Mutating a nanobody against a putative pre-16S rRNA nuclease

The target was a putative pre-16S rRNA nuclease, with the sequence: MKFQQIETPIEDSLKGLKANPNIKFLCLDVGKKKIGIATGCFNLAISIPYKVIRNQGREKNVNVIMDICKKIRAENIVIGIPLRDSELETSAQYIIKFAEQLSLSRAKIYFQDESFSSCSAADLLQNTGLSRKKKDSIDDAVAASIILTNFFHRVKNLINT

The starting nanobody, numbered sequentially along its chain, was: QVQLQESGGGLVQAGGSLRLSCAASGNIRGIETMGWYRQAPGKEREFVAGISRNGSPDYADSVKGRFTISRDNAKNTVYLQMNSLKPEDTAVYYCAVPVLNRGEIYSLRSYWGQGTQVTVSS

Co-folded model of the target and the binder:
Amino acid sequence: MKFQQIETPIEDSLKGLKANPNIKFLCLDVGKKKIGIATGCFNLAISIPYKVIRNQGREKNVNVIMDICKKIRAENIVIGIPLRDSELETSAQYIIKFAEQLSLSRAKIYFQDESFSSCSAADLLQNTGLSRKKKDSIDDAVAASIILTNFFHRVKNLINT
Amino acid sequence: QVQLQESGGGLVQAGGSLRLSCAASGNIRGIETMGWYRQAPGKEREFVAGISRNGSPDYADSVKGRFTISRDNAKNTVYLQMNSLKPEDTAVYYCAVPVLNRGEIYSLRSYWGQGTQVTVSS
Repeated sequence: MKFQQIETPIEDSLKGLKANPNIKFLCLDVGKKKIGIATGCFNLAISIPYKVIRNQGREKNVNVIMDICKKIRAENIVIGIPLRDSELETSAQYIIKFAEQLSLSRAKIYFQDESFSSCSAADLLQNTGLSRKKKDSIDDAVAASIILTNFFHRVKNLINT
Repeated sequence: QVQLQESGGGLVQAGGSLRLSCAASGNIRGIETMGWYRQAPGKEREFVAGISRNGSPDYADSVKGRFTISRDNAKNTVYLQMNSLKPEDTAVYYCAVPVLNRGEIYSLRSYWGQGTQVTVSS
């Protein structure tokens, strides 16, 4: 009988990122009504707003996200999550349950503190001249791209130390 | 490393019951949720039930009211009581544990048991 594998040690995951410069990521900013989505490549530390979808419940959202991952060949997903000094809050538990279903579709899931991202997205869009409805839709995807950029910077710093 | 040992599958007639077990061992510190998934021939793997460390269960709509998930934290074992089984419940049932790592990078990765066959005859 073969023993089942558990997660790869985190250090091995970082080595894989260093060795494969074309690893593609998806990033999610999960809200109650909408999910902002960004894509990026780790080696370039570049992220791009991709799409905003409606939050239609965990099962439907997982299907949509995994279809996007297949389309762009991304096996890594970063999810913004509120972090604190203590154990994760109840609101973060919703995000963790969503991530669990994604991870069971073979995606590697990482979390990034999102407390920064929504304010910065609003600031970036303030002078664009876009309508309020278009700004609100783009804001969620821009927030996801900021989260992914911050994640890339954090991981690169950890690898270099 | 988490090792998962599943048991309790088999052949049962429609309307019958089975109880599945999955024991986790090894480095179990990151395990918050334990759960069951299933895959029927020619179909994608689907969520069946999950249970958090505090005992809070979650069920797929298709099994709610018929299946009961429970957990013994002292044994790191999850159970799935399956009642009122239907032929459409026929599948390989997998134990799965998402592992949350709270180190320098928060991450979550799931591993699977080898699966146990449940066959429900008409």

All structures and binding effects described here were predicted by computation, and none was measured.

The first variant carried Glu32→Asn in CDR1, and its predicted interface was far better than that of the starting design. Glu32 had no steady partner, whereas Asn32 lightly touched target Glu100, on a helix. The binder shifted, and its Ser110 gained a backbone hydrogen bond to target Ser103. Removing a negative charge near the target's glutamate may have relieved repulsion. This variant became the working design.

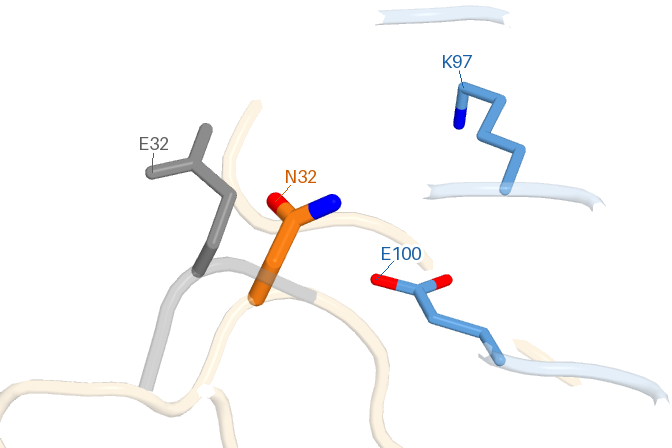
Glu32→Asn, with the old side chain in gray, the new one in orange, and target Lys97 and Glu100 in blue. The close-ups each come from a single predicted structure, whose polar contacts are dashed; the text goes by what most predictions agree on, which may be fewer bonds.

Ala96→Ile and Tyr106→Phe, both in CDR3, were together predicted to weaken binding. Ile96 packed against target Leu104, which alanine had only grazed. Phe106 kept the tyrosine's packing and backbone hydrogen bond with target Phe111 but exchanged target Leu83 for Ile81. In the shifted pose, binder Asn32 bonded to target Glu100 and binder Arg45 met target Arg106, while binder Ser110 lost its backbone bond to target Ser103 and its packing against Leu104. Neither mutation could be blamed alone, and both were dropped.

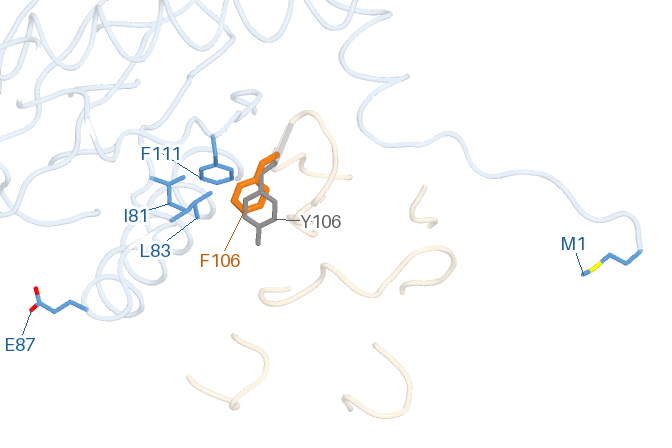
Tyr106→Phe beside target Ile81, Leu83 and Phe111.

The CDR3 variant with Ser107→Lys and Arg109→Trp, set against the working design, was modelled as a far weaker binder. Ser107 had rested against target Tyr110, on a strand, and Arg109 had brushed target Ser103. No reliable bound arrangement emerged. Added bulk at either position might have been responsible, and the pair was discarded.

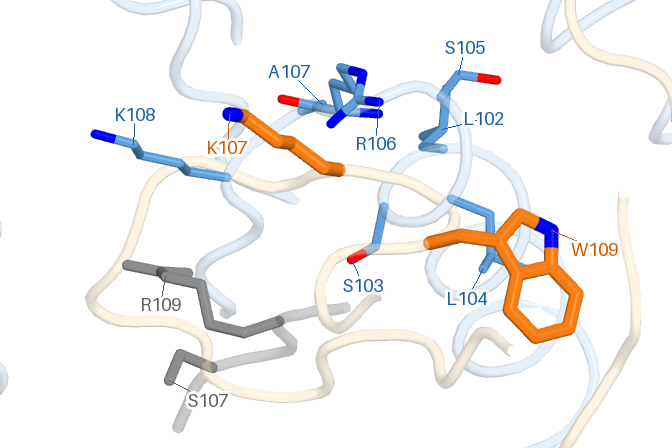
Ser107→Lys and Arg109→Trp overlaid on the working design's pose, with target residues Leu102 to Lys108.

After Gly30→Arg in CDR1, the modelled interface was plausibly much less stable. Neither residue made steady contact with the target, but the binder moved, and its Ser110 lost both packing and a backbone hydrogen bond with target Ser103. Glycine may have allowed a loop shape that arginine disfavored, although the contacts did not establish this. Gly30 was retained.

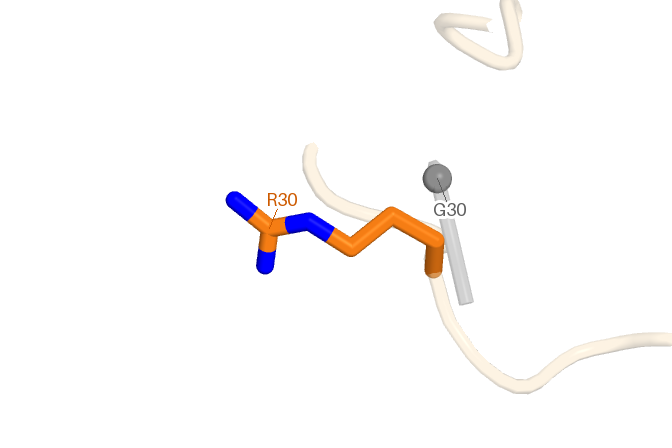
Gly30→Arg, with no target residue near enough to be drawn.

Tyr106→Asn was expected to leave the nanobody far less able to bind. The tyrosine had lain against target Leu83 and Phe111 while its backbone bonded to that of Phe111. With asparagine, the binder could not be placed with confidence. A short polar side chain probably could not replace an aromatic ring on this hydrophobic patch, and Tyr106 stayed.

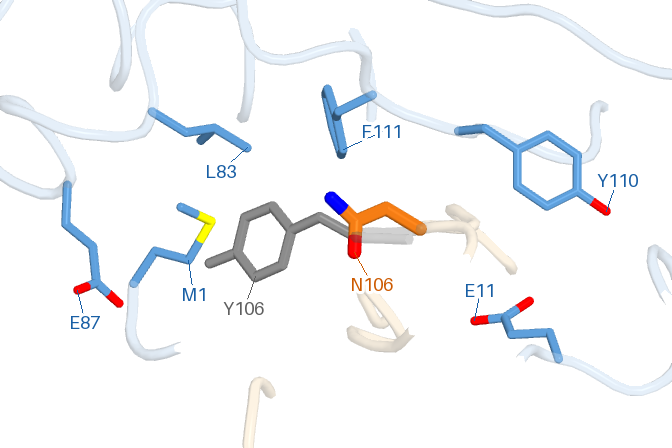
Tyr106→Asn overlaid on the working design's pose, near target Leu83, Tyr110 and Phe111.

After Ala96→Phe, the binder was predicted to hold the target much more loosely than the working design did. Alanine had just reached target Leu104, and the variant had no dependable pose. The ring may have been too large for the space, a reading compatible with the earlier pair containing Ile96. The mutation was rejected.

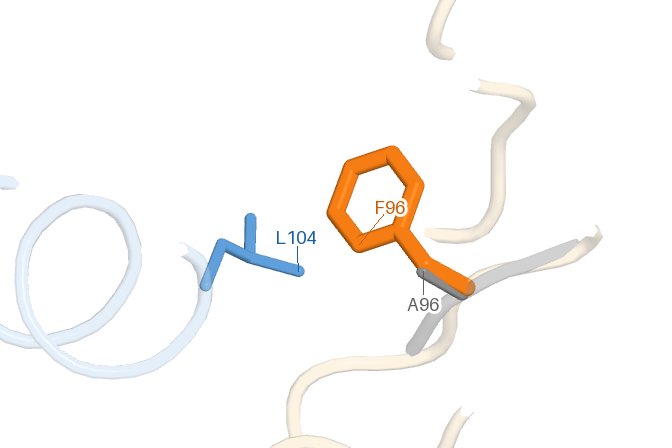
Ala96→Phe overlaid on the working design's pose, beside target Leu104.

With Ser107→Thr and Ser110→Gly in CDR3, the computed interface was likely better than that of the working design. Thr107 packed against target Tyr110 as serine had. Gly110 gave up the serine's hydrogen bonds and packing with target Ser103 and Leu104, and only skimmed them, yet the pose shifted and binder Ala96 settled against Leu104. Threonine may have favored an extended backbone, or glycine may have made room for the target helix. Their contributions were not separated, and both entered the working design.

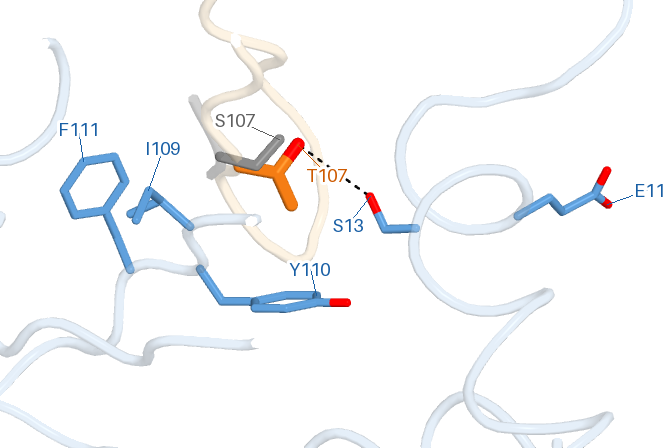
Ser107→Thr beside target Ile109, Tyr110 and Phe111.

Thr107→Asp greatly weakened predicted binding. Threonine had leaned on target Tyr110, whereas aspartate yielded no convincing complex. A carboxylate is costly to bury against an aromatic ring, and aspartate is poorly suited to strand-like backbones, so either property could have contributed. Thr107 was kept.

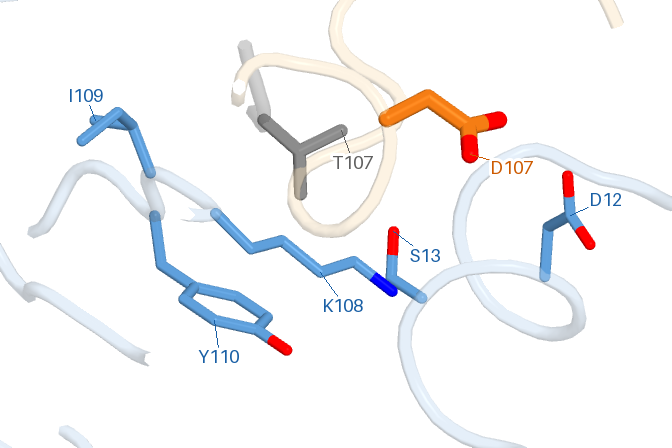
Thr107→Asp overlaid on the working design's pose, near target Asp12, Lys108 and Tyr110.

The CDR3 variant with Gly103→Lys and Ile105→Leu was computed to be a far weaker binder than the working design. Lys103 reached target Glu7, where glycine had lacked a steady partner. Leu105 kept the isoleucine's contacts with target Tyr110 and Val155 and added Leu14, but lost Phe151 and Leu158 as the pose shifted. Poorer fit against these hydrophobic helix residues was a possible cause, though the lysine could also have displaced the loop. Neither mutation was carried forward.

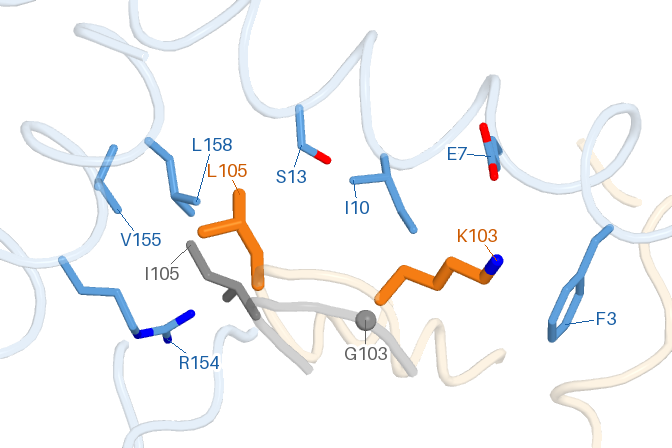
Gly103→Lys and Ile105→Leu, with target Glu7, Ile10, Val155 and Leu158.

After Tyr106→Ser and Leu108→Pro, the predicted interface was much less stable, and no trustworthy pose remained. Binder Tyr106 and Leu108 had formed backbone hydrogen bonds with target Phe111 and Ile109, respectively. The leucine had also packed between those strand residues and target Ala99, Glu100 and Ser103 on the helix. Proline lacks an amide hydrogen and serine lacks a ring, so the pair may have disrupted both backbone pairing and packing. It was set aside.

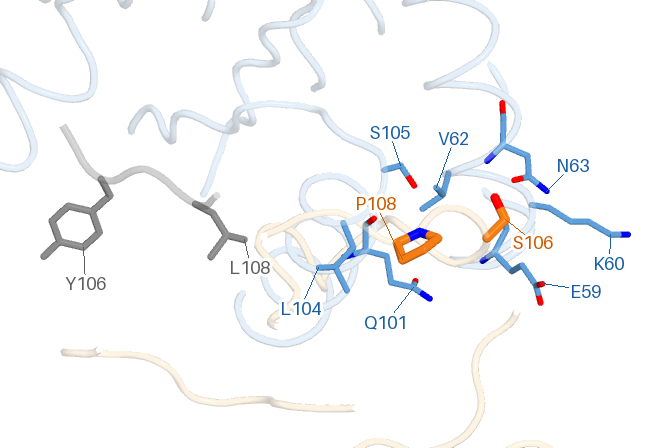
Tyr106→Ser and Leu108→Pro overlaid on the working design's pose, with target residues including Val62, Gln101 and Leu104.

Asn27→Tyr in CDR1 and Gly103→Asn in CDR3 were expected to leave the nanobody far less able to bind. Neither original residue had touched the target steadily, and the variant could not be positioned reliably, so the contacts offered no explanation. The working design was unchanged.

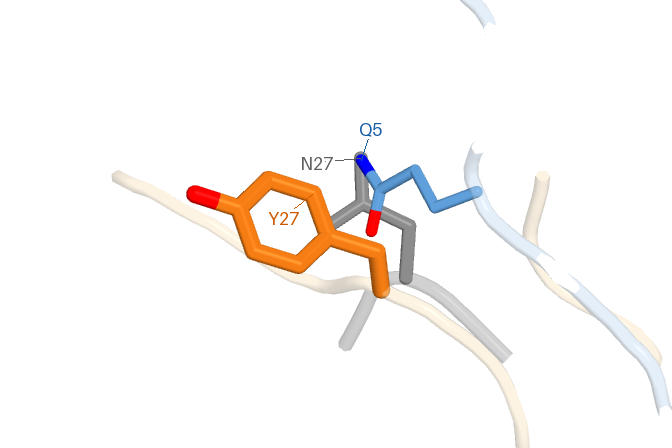
Asn27→Tyr overlaid on the working design's pose, near target Gln5.

After Leu108→Met, the binder was predicted to hold the target more tightly than the working design did. Methionine preserved the packing with target Ala99, Glu100, Ser103, Ile109 and Phe111, along with the backbone bond to Ile109. Next to it, binder Arg109 gained a hydrogen bond to the backbone of target Ile109. The flexible, unbranched side chain may have fitted more easily between helix and strand. Met108 joined the working design.

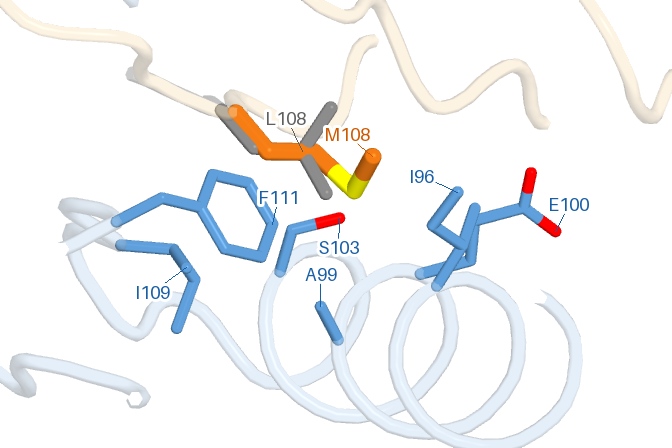
Leu108→Met among target Ala99, Glu100, Ser103, Ile109 and Phe111.

With Glu104→Ala in CDR3, the computed interface was about equal to that of the working design. Alanine retained the backbone hydrogen bond to target Arg154 and the contact with Leu158, lost packing against target Ile10, and added a backbone bond to target Glu11. The glutamate side chain thus seemed dispensable, but the mutation was not adopted.

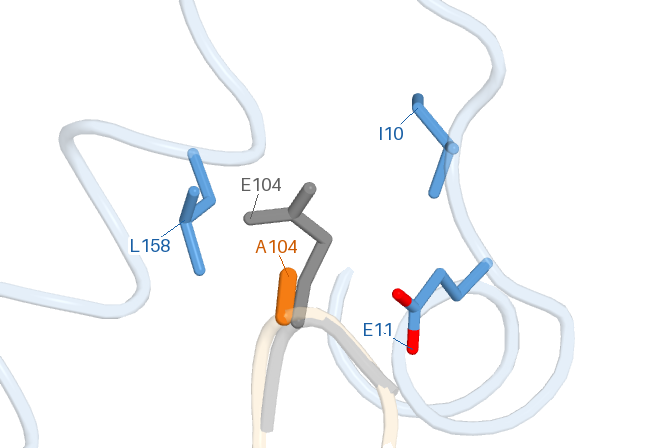
Glu104→Ala near target Ile10, Glu11 and Leu158.

Ser52→Tyr in CDR2 left predicted binding essentially unchanged. Tyrosine packed against target Lys97, which serine had scarcely reached. Contact with a flexible lysine may have offered little net benefit, and Ser52 remained.

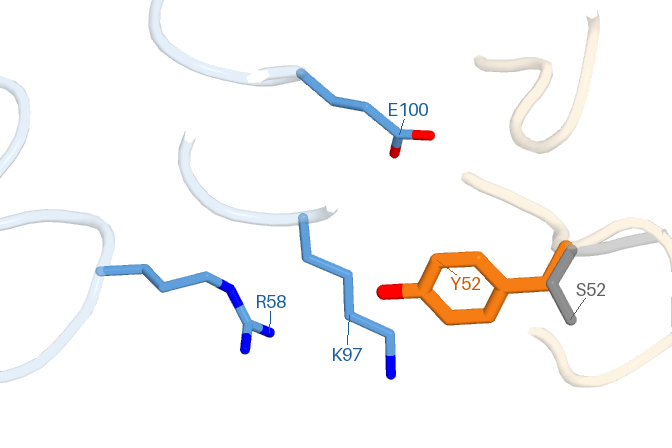
Ser52→Tyr near target Arg58, Lys97 and Glu100.

The Gly110→Val variant, set against the working design, was modelled as a far weaker binder. Glycine had skimmed target Ser103 and Leu104, whereas valine grazed only Ser103. The pose shifted, and binder Ala96, Ile105 and Arg109 lost their packing against target Leu104, Tyr110 and Lys108, respectively. The branched side chain probably pushed the loop out of its seat. Gly110 was retained.

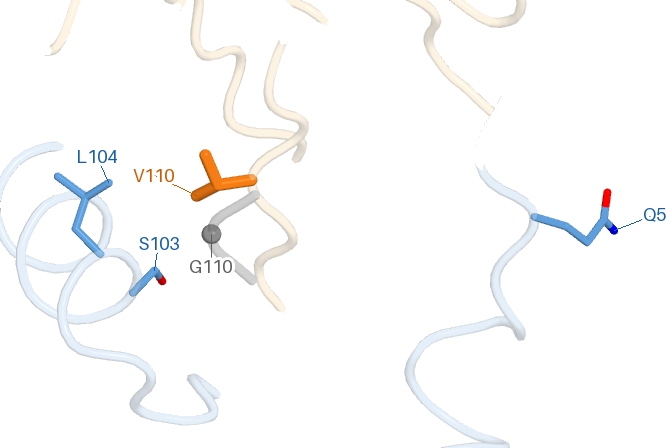
Gly110→Val near target Gln5, Ser103 and Leu104.

The best design overall combined Glu32→Asn, Ser107→Thr, Leu108→Met and Ser110→Gly. Its interface was confidently modelled and predicted to be far better than that of the starting nanobody.

Its sequence was: QVQLQESGGGLVQAGGSLRLSCAASGNIRGINTMGWYRQAPGKEREFVAGISRNGSPDYADSVKGRFTISRDNAKNTVYLQMNSLKPEDTAVYYCAVPVLNRGEIYTMRGYWGQGTQVTVSS

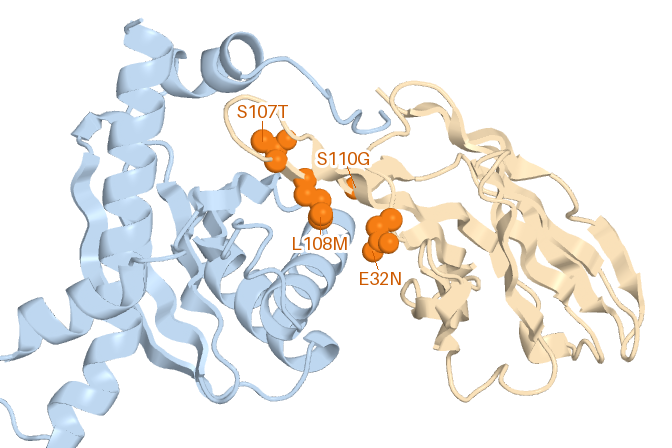
The final complex, with the target in pale blue, the binder in pale orange and the mutated side chains as orange spheres.

The predictions favored a binder whose CDR3 paired with the target strand at Ile109 and Phe111, through the backbones of binder residues 108 and 106. They favored tyrosine at 106, a small neutral residue such as threonine at 107, and flexible, hydrophobic methionine at 108. Binder Ile105 covered target Phe151, Val155 and Leu158. On the other side of the strand, binder Tyr37, Ala96, Pro98 and Trp112 gathered around target Leu104, while the binder's neutral, polar Asn32 and Thr33 hydrogen-bonded to target Glu100.

The predictions disfavored acidic residues at binder positions 32 and 107, bulk at 96 and 110, loss of the ring at 106, and arginine in place of Gly30. Proline at 108 and replacements of Gly103, Ile105 or Arg109 also appeared in poorer variants, but only alongside other mutations, so the case for avoiding them was less certain.